The target is a bacterial four-helix bundle protein.

Target sequence: MDKRDEKAGVRFRAGITSHRKMIVWQSIDELDTIVQRILTKIPQKEYKMRAQIDSASDSIGANFVEGYYSGFLPEYLRFLSYSRPSLGELQERVRRLLRKQYVDKSDYDRFDERAAKTLYLLNRLIYSLKEKHEMKE

Starting minibinder: MTRRQIRAARRYLRGVRTFGEVRRSVWALDDEQLEEFLRFLRRNFADVDVVREVLEEIDGTPLSPRDRRLALFFALAAVWVGLRRAEQ

Folding the sequences together gives this model.
Amino acid sequence: MDKRDEKAGVRFRAGITSHRKMIVWQSIDELDTIVQRILTKIPQKEYKMRAQIDSASDSIGANFVEGYYSGFLPEYLRFLSYSRPSLGELQERVRRLLRKQYVDKSDYDRFDERAAKTLYLLNRLIYSLKEKHEMKE
Amino acid sequence: MTRRQIRAARRYLRGVRTFGEVRRSVWALDDEQLEEFLRFLRRNFADVDVVREVLEEIDGTPLSPRDRRLALFFALAAVWVGLRRAEQ
């Protein structure tokens, strides 16, 4: 293990990894908060639509935590990559709400902006972890 | 997790079956209950890597009340994942 990898890895795991995971976690929670607000505006008779959106948002957070608990980098990467399909599903379902006029443009734009930021943060974390994994091989 | 940790987690998370229920259980706590929860984590799960990292962040950084609660939610979610894996 060279000094660059050890120093970056140790700081990343002890402080930088913790800080970055909290940033991603905060973004996931803020996204869910927006989703929960949007759900209150969907007619209750649309129970399948509401449940599918709620489940997609819930899955992003659940997969994120599953990855972190493992402590094993390949499994961590695997669970993080499950969060992306869930986020993609959420994005598509909420986009359909706009077309059905269940949400106004202001609410949709707030959602879309947070979803894009969450995806960006998640991708940056995944990319950083993949670099560390490949260096250890 | 040790058998002792599994019993503690099972008792604390009794009836919790979904990630959303974990979130709601932390966000429902008042300030005193949140401090009791923090003590519970320190006593029972400080050796769990994710929980240790959360506790270090809370101790080392003056967090807003919201950010403190988010960190503690993450720690409970990690305990919940650990319990689910131990019961597989």

Every structure and binding outcome here was predicted by computer, and none was measured.

Trial 1 made the substitution W27R in the binder's second helix, where the tryptophan only grazed the target's D29. Computed binding went up sharply, and this became the working design. R27 formed salt bridges with the target's D29 and D32 and a hydrogen bond to T33. A long, positive side chain probably suited this acidic patch much better than an aromatic ring.

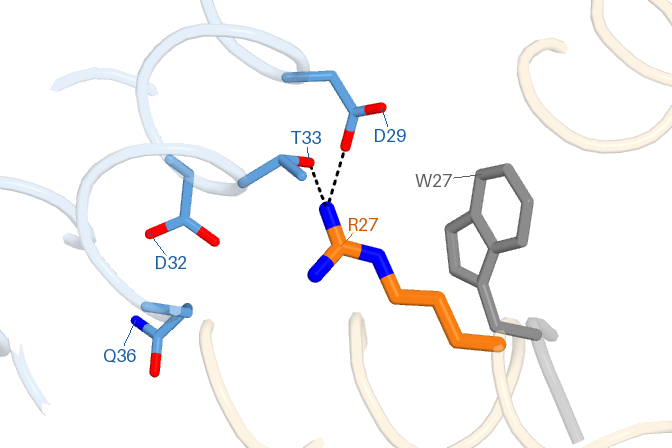
W27R beside the target's D29, D32, T33 and Q36, with the old side chain gray, the new one orange and target residues blue. These views use one predicted model apiece and draw its polar contacts as dashes; the text follows the consensus of the predictions, so the two can differ.

Trial 2 tried D49E in the binder's fourth helix, where the aspartate hardly reached the target's R13. It ranked worse than the working design. The longer glutamate made a salt bridge with R13, but the binder's E57 and L70 lost the target's T17 and M22, respectively, perhaps outweighing that gain.

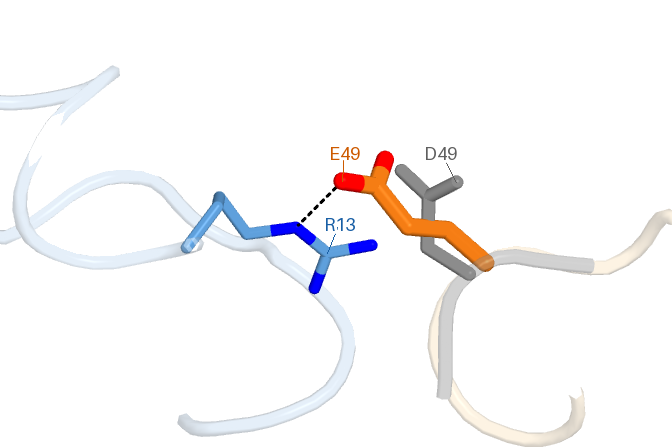
D49E with the target's R13.

Trial 3 paired V48A, at a loop residue brushing the target's Y69, with F74H in the fifth helix. F74 had nestled among the target's I16, W25, F64, V65 and Y68. The pair was strongly disfavored by the calculation, and no reliable complex emerged. Polar histidine plausibly fitted that hydrophobic surface poorly, though V48A may also have contributed.

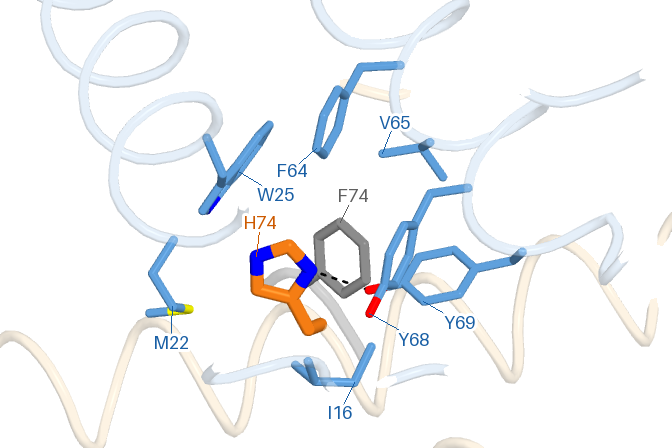
F74H among the target's I16, W25, F64, V65 and Y68.

Trial 4 combined E57M in the fourth helix with A71L in the fifth. E57 had hydrogen-bonded to the target's T17, while A71 skimmed its I16. This variant scored below the working design. Both new side chains settled against the target's M22, but the T17 bond disappeared and the binder's L70 lost M22. The newcomers may have crowded one another.

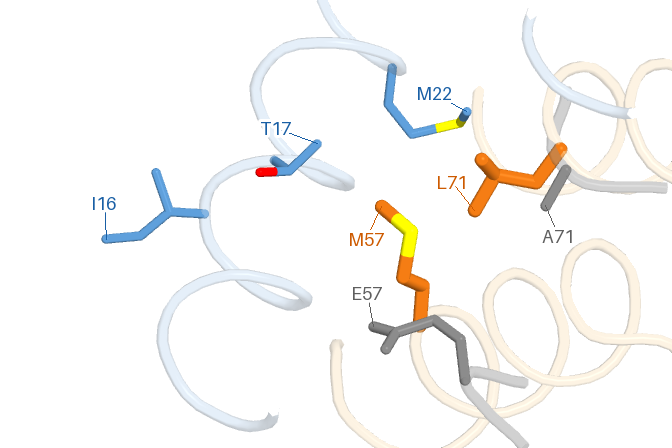
E57M and A71L near the target's I16, T17 and M22.

In trial 5, E21Q changed a second-helix residue with no lasting target contact. Computed binding went down. Q21 also stayed clear of the target, yet the binder's R27 and E53 lost their salt bridges to the target's D32 and R13, respectively. Any effect was presumably indirect.

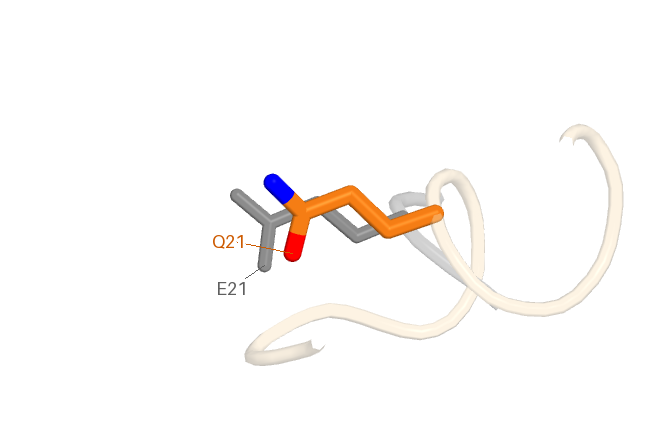
E21Q, with no target residue near enough to draw.

Trial 6 made V48I at the loop position lightly touching the target's Y69. The design ranked far worse. Isoleucine made the same faint contact, while the binder's V50 lost Y69 and its E53 lost the target's R13. The added bulk may have shifted the adjoining helix.

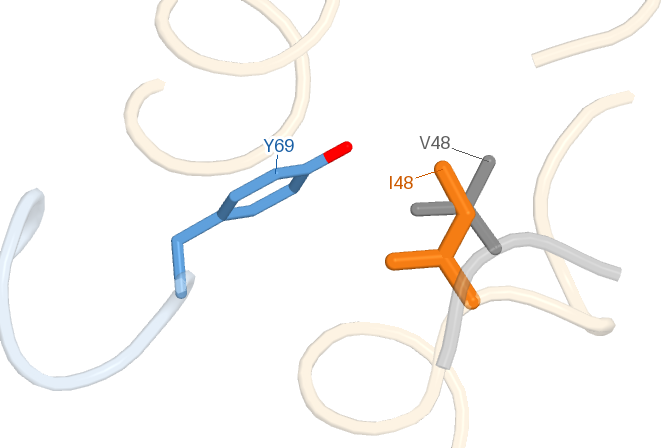
V48I beside the target's Y69.

Trial 7 tested L70Q in the fifth helix. The leucine had rested against the target's M22, W25, Q26 and D29, with a backbone hydrogen bond to W25. The substitution was computed to be highly unfavorable. Glutamine kept only the packing against W25, suggesting that a polar amide could not replace leucine's broad nonpolar fit.

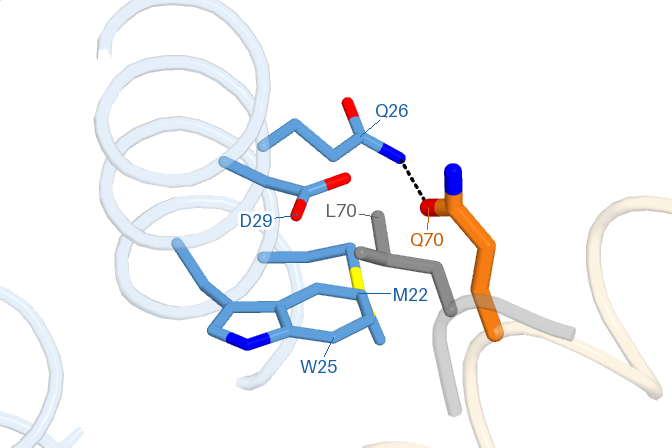
L70Q with the target's M22, W25, Q26 and D29.

Trial 8 joined R23E in the second helix to A77Y in the fifth. R23 had formed a salt bridge with the target's D32, and A77 sat against its V65. The result scored far below the working design, with no dependable binding geometry. Glutamate could have been repelled by the acidic patch, tyrosine could have been too large, or both.

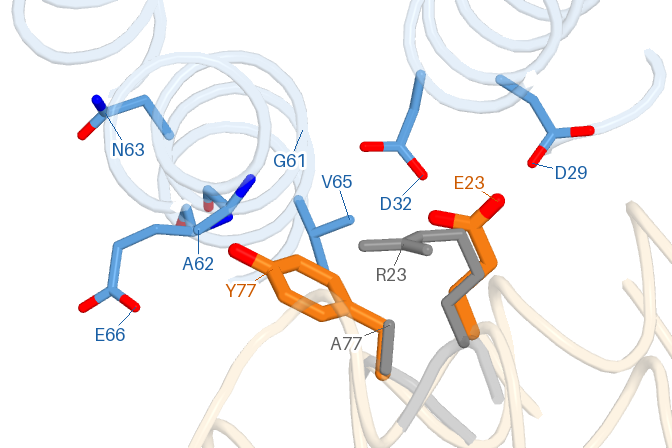
R23E and A77Y, laid onto the earlier design's pose, near the target's D29, D32, A62 and V65.

Trial 9 made L70M and V81L, both in the fifth helix. L70 had spanned the target's M22, W25, Q26 and D29, and V81 had met its E66 and Y69. Computed binding fell steeply. M70 kept all but M22, while L81 traded Y69 for V65, and the binder's R27 and R85 lost salt bridges to the target's D32 and E75, respectively. Shape seemed to matter as well as hydrophobicity, though neither substitution was tested alone.

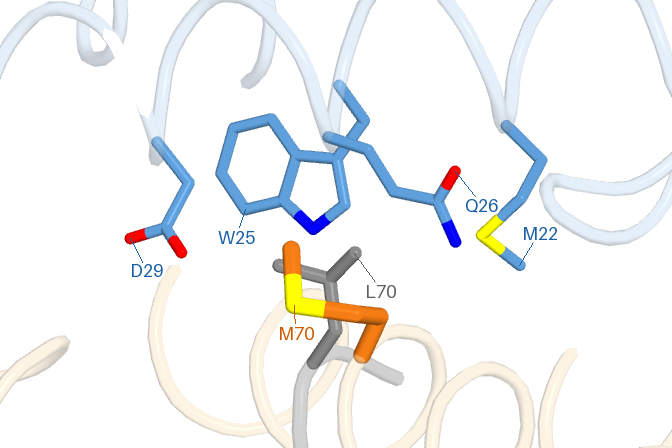
L70M with the target's M22, W25, Q26 and D29.

Trial 10 introduced F74L, replacing the ring that lay among the target's I16, W25, F64, V65 and Y68. The calculation disfavored it. Leucine retained W25 and Y68 and reached M22, but gave up I16, F64 and V65. The larger phenylalanine probably filled this surface more completely.

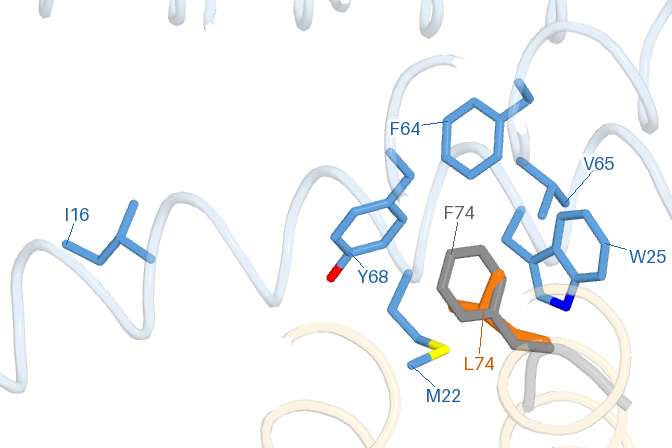
F74L among the target's I16, M22, W25, F64, V65 and Y68.

Trial 11 combined R27I with E53L. R27 had bonded to the target's D29, D32 and T33, while E53, in the fourth helix, had a salt bridge to its R13 and a hydrogen bond to Y68. The pair ranked far worse and could not be placed reliably on the target. Neither hydrocarbon side chain could supply those polar bonds, which likely explained the drop.

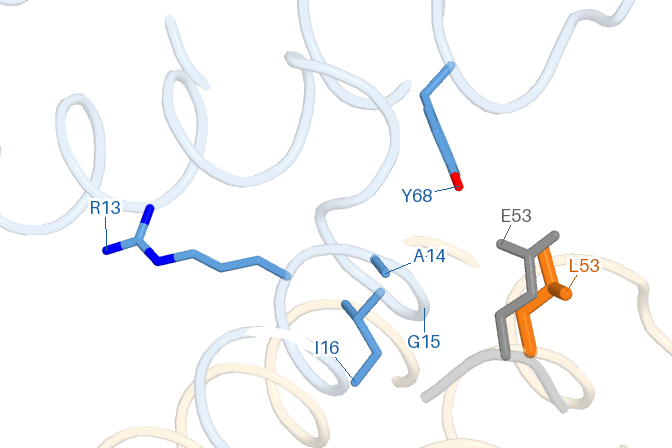
E53L near the target's R13, I16 and Y68.

Trial 12 enlarged two fifth-helix residues with A78W and G82M. Both had been at the fringe of the target's Y69, and A78 also brushed V65. This was computed to be very unfavorable. W78 pressed against V65 and Y69, but M82 added little, and the binder's V81 lost Y69 while its E53 lost the target's R13. The extra volume may have displaced useful neighbors.

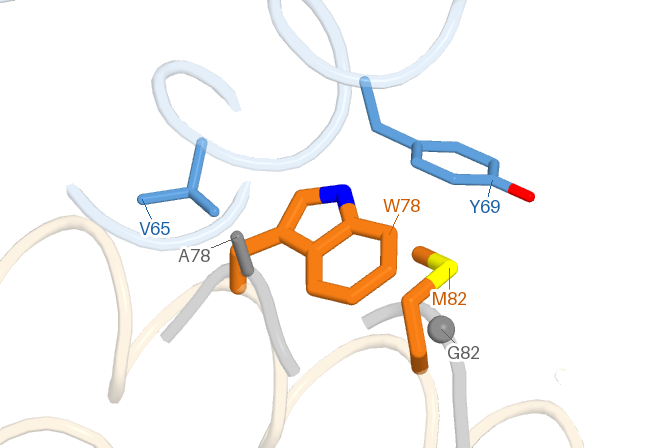
A78W and G82M beside the target's V65 and Y69.

In trial 13, V50L replaced a fourth-helix valine lying against the target's Y68 and Y69. Computed binding dropped a long way. Leucine held only Y68, the binder's R27 lost its salt bridges, and its R52 came near the target's like-charged R11. A longer side chain here may have tilted the whole binder.

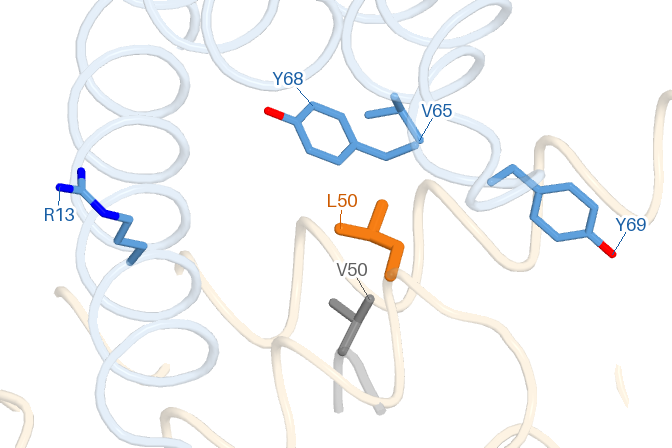
V50L with the target's R13, V65, Y68 and Y69.

Trial 14 put in R24Y and V50F. R24, in the second helix, had scarcely met the target's Q36, whereas V50 contacted Y68 and Y69. The variant was heavily disfavored, and its placement was uncertain. Excess bulk at position 50 would agree with the V50L result, but R24Y could have shared the blame.

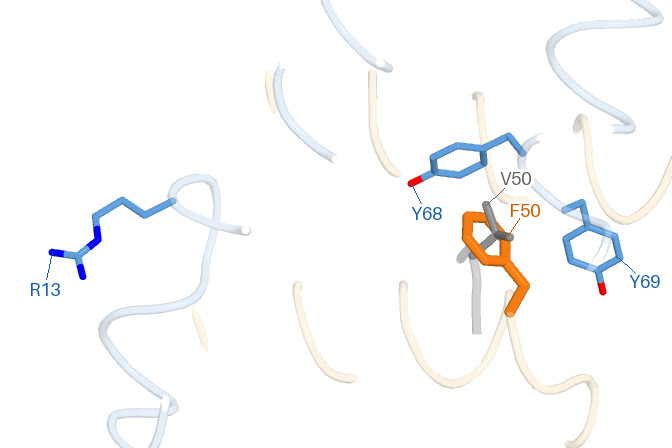
V50F near the target's R13, Y68 and Y69.

Trial 15 coupled A46P, at a loop residue without a stable target contact, to L70T, at the leucine covering the target's M22, W25, Q26 and D29. It scored far below the working design. Threonine preserved the backbone bond to W25 but packed only against Q26, probably being too short to cover the patch. Proline stayed off the target, though it might have reshaped the loop.

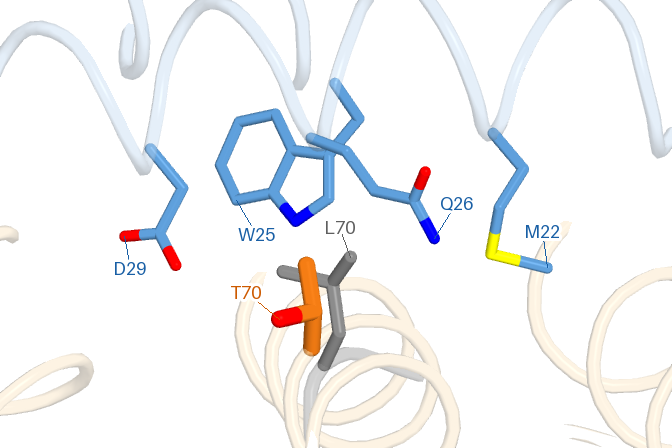
L70T with the target's M22, W25, Q26 and D29.

Trial 16 made R23Q and R66M. R23 had been paired with the target's D32, and R66, in the fifth helix, just reached its Q26. The design ranked much worse, without a trustworthy bound structure. Removing positive charges facing an acidic stretch was a plausible cause, although their separate effects were unknown.

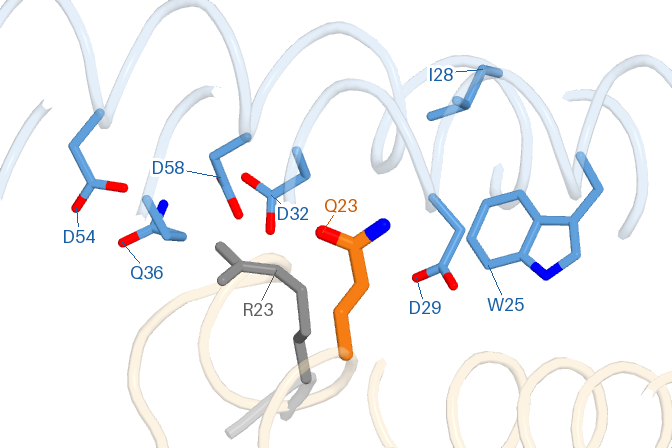
R23Q near the target's D29, D32, D54 and D58.

Trial 17 exchanged fifth-helix arginines through R66F and R85F. R66 had only a glancing contact with the target's Q26, but R85 had salt bridges to E66 and E75 and lay along Y69. Computed binding went down sharply, and the model found no convincing arrangement. Phenylalanine could not have maintained R85's salt bridges, a likely part of the cost.

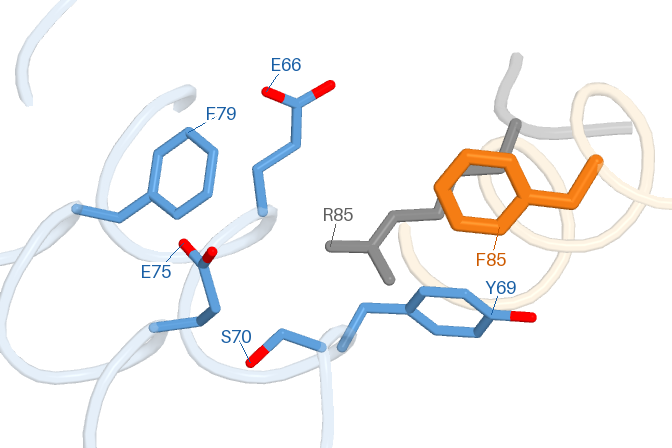
R85F near the target's E66, Y69 and E75.

Trial 18 combined A71L with F73L in the fifth helix. A71 had skimmed the target's I16, and F73 had leaned on its W25. The pair ranked better and was carried into the working design. L71 reached the target's M22 while L73 kept W25. The binder's A78 gained the target's Y69, and its E53 left R13 and packed against Y68. Better nonpolar coverage may have helped, but L71 had also reached M22 in the lower-ranking trial 4, so neither substitution could take sole credit.

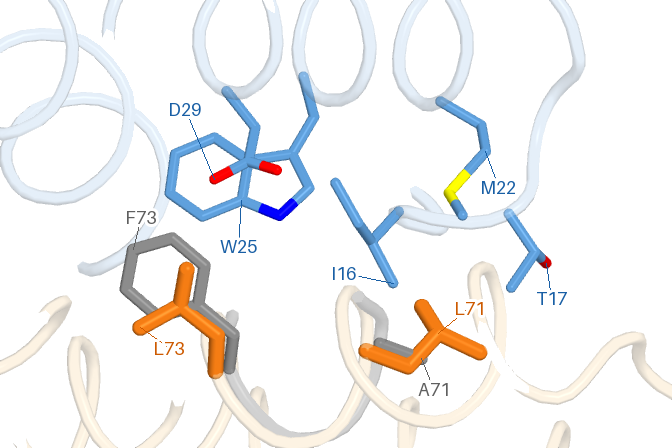
F73L and A71L near the target's I16, M22 and W25.

Trial 19 applied F19W and E57K to this updated design. F19, in the second helix, had contacted the target's W25, G61 and A62, with a backbone hydrogen bond to D58, while E57 by then had no persistent contact. The calculation strongly disfavored the pair. W19 kept W25 and D58 but lost G61 and A62, and K57 touched the target's T17. Tryptophan may have been too wide for the space over those small residues, though lysine's part was unresolved.

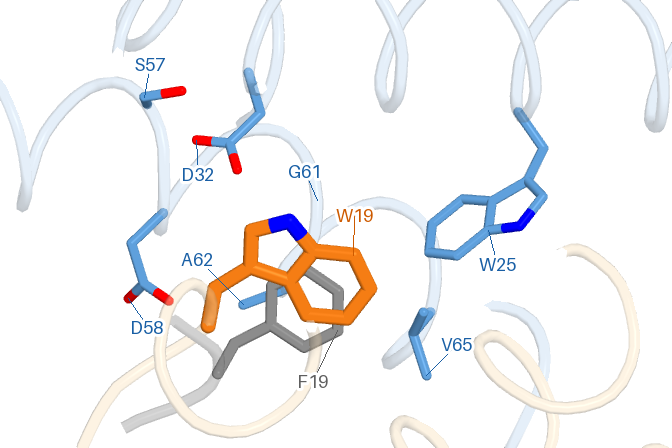
F19W with the target's W25, D58, G61 and A62.

The best design overall came from trial 18 and carried W27R, A71L and F73L. It ranked far better than the start, with a confidently predicted interface.

Final sequence: MTRRQIRAARRYLRGVRTFGEVRRSVRALDDEQLEEFLRFLRRNFADVDVVREVLEEIDGTPLSPRDRRLLLLFALAAVWVGLRRAEQ

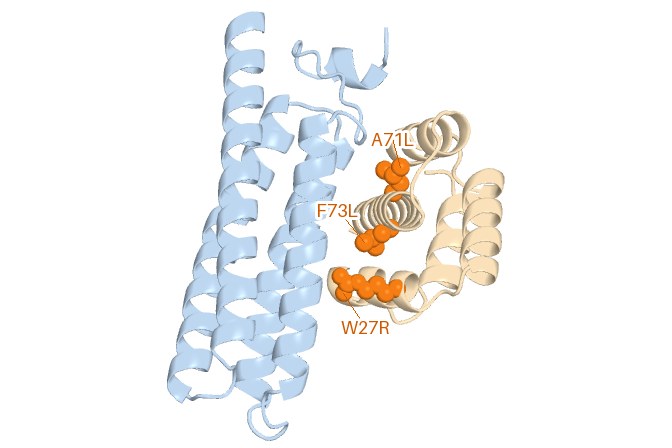
The final complex, with the target pale blue, the binder pale orange and side chains that differ from the start as orange spheres.

For this target, the predictions favored a closely fitted hydrophobic center flanked by positive charge. In the center, they preferred the binder's F74 against the target's W25, F64, V65 and Y68, and its L70 against W25, Q26 and D29. The binder's F19 covered the target's G61 and A62, while leucines at 71 and 73, favored as a pair, met M22 and W25. Compact side chains, the binder's V50, A77, A78 and V81, lined the target surface from V65 to Y69.

On the flanks, the binder's R23 and R27 faced the target's D29 and D32, with R27 giving the clearest gain from a single substitution. Its R84 and R85 answered the target's E66, with R85 also reaching E75, and its E53 hydrogen-bonded to Y68.

The predictions argued against removing the arginines at 23, 27 or 85, putting polar residues at 70 or 74, and adding bulk at 48, 50, 77 or 78, although several of those lessons rested on paired substitutions. A new contact was often not enough to raise computed binding when established ones were lost.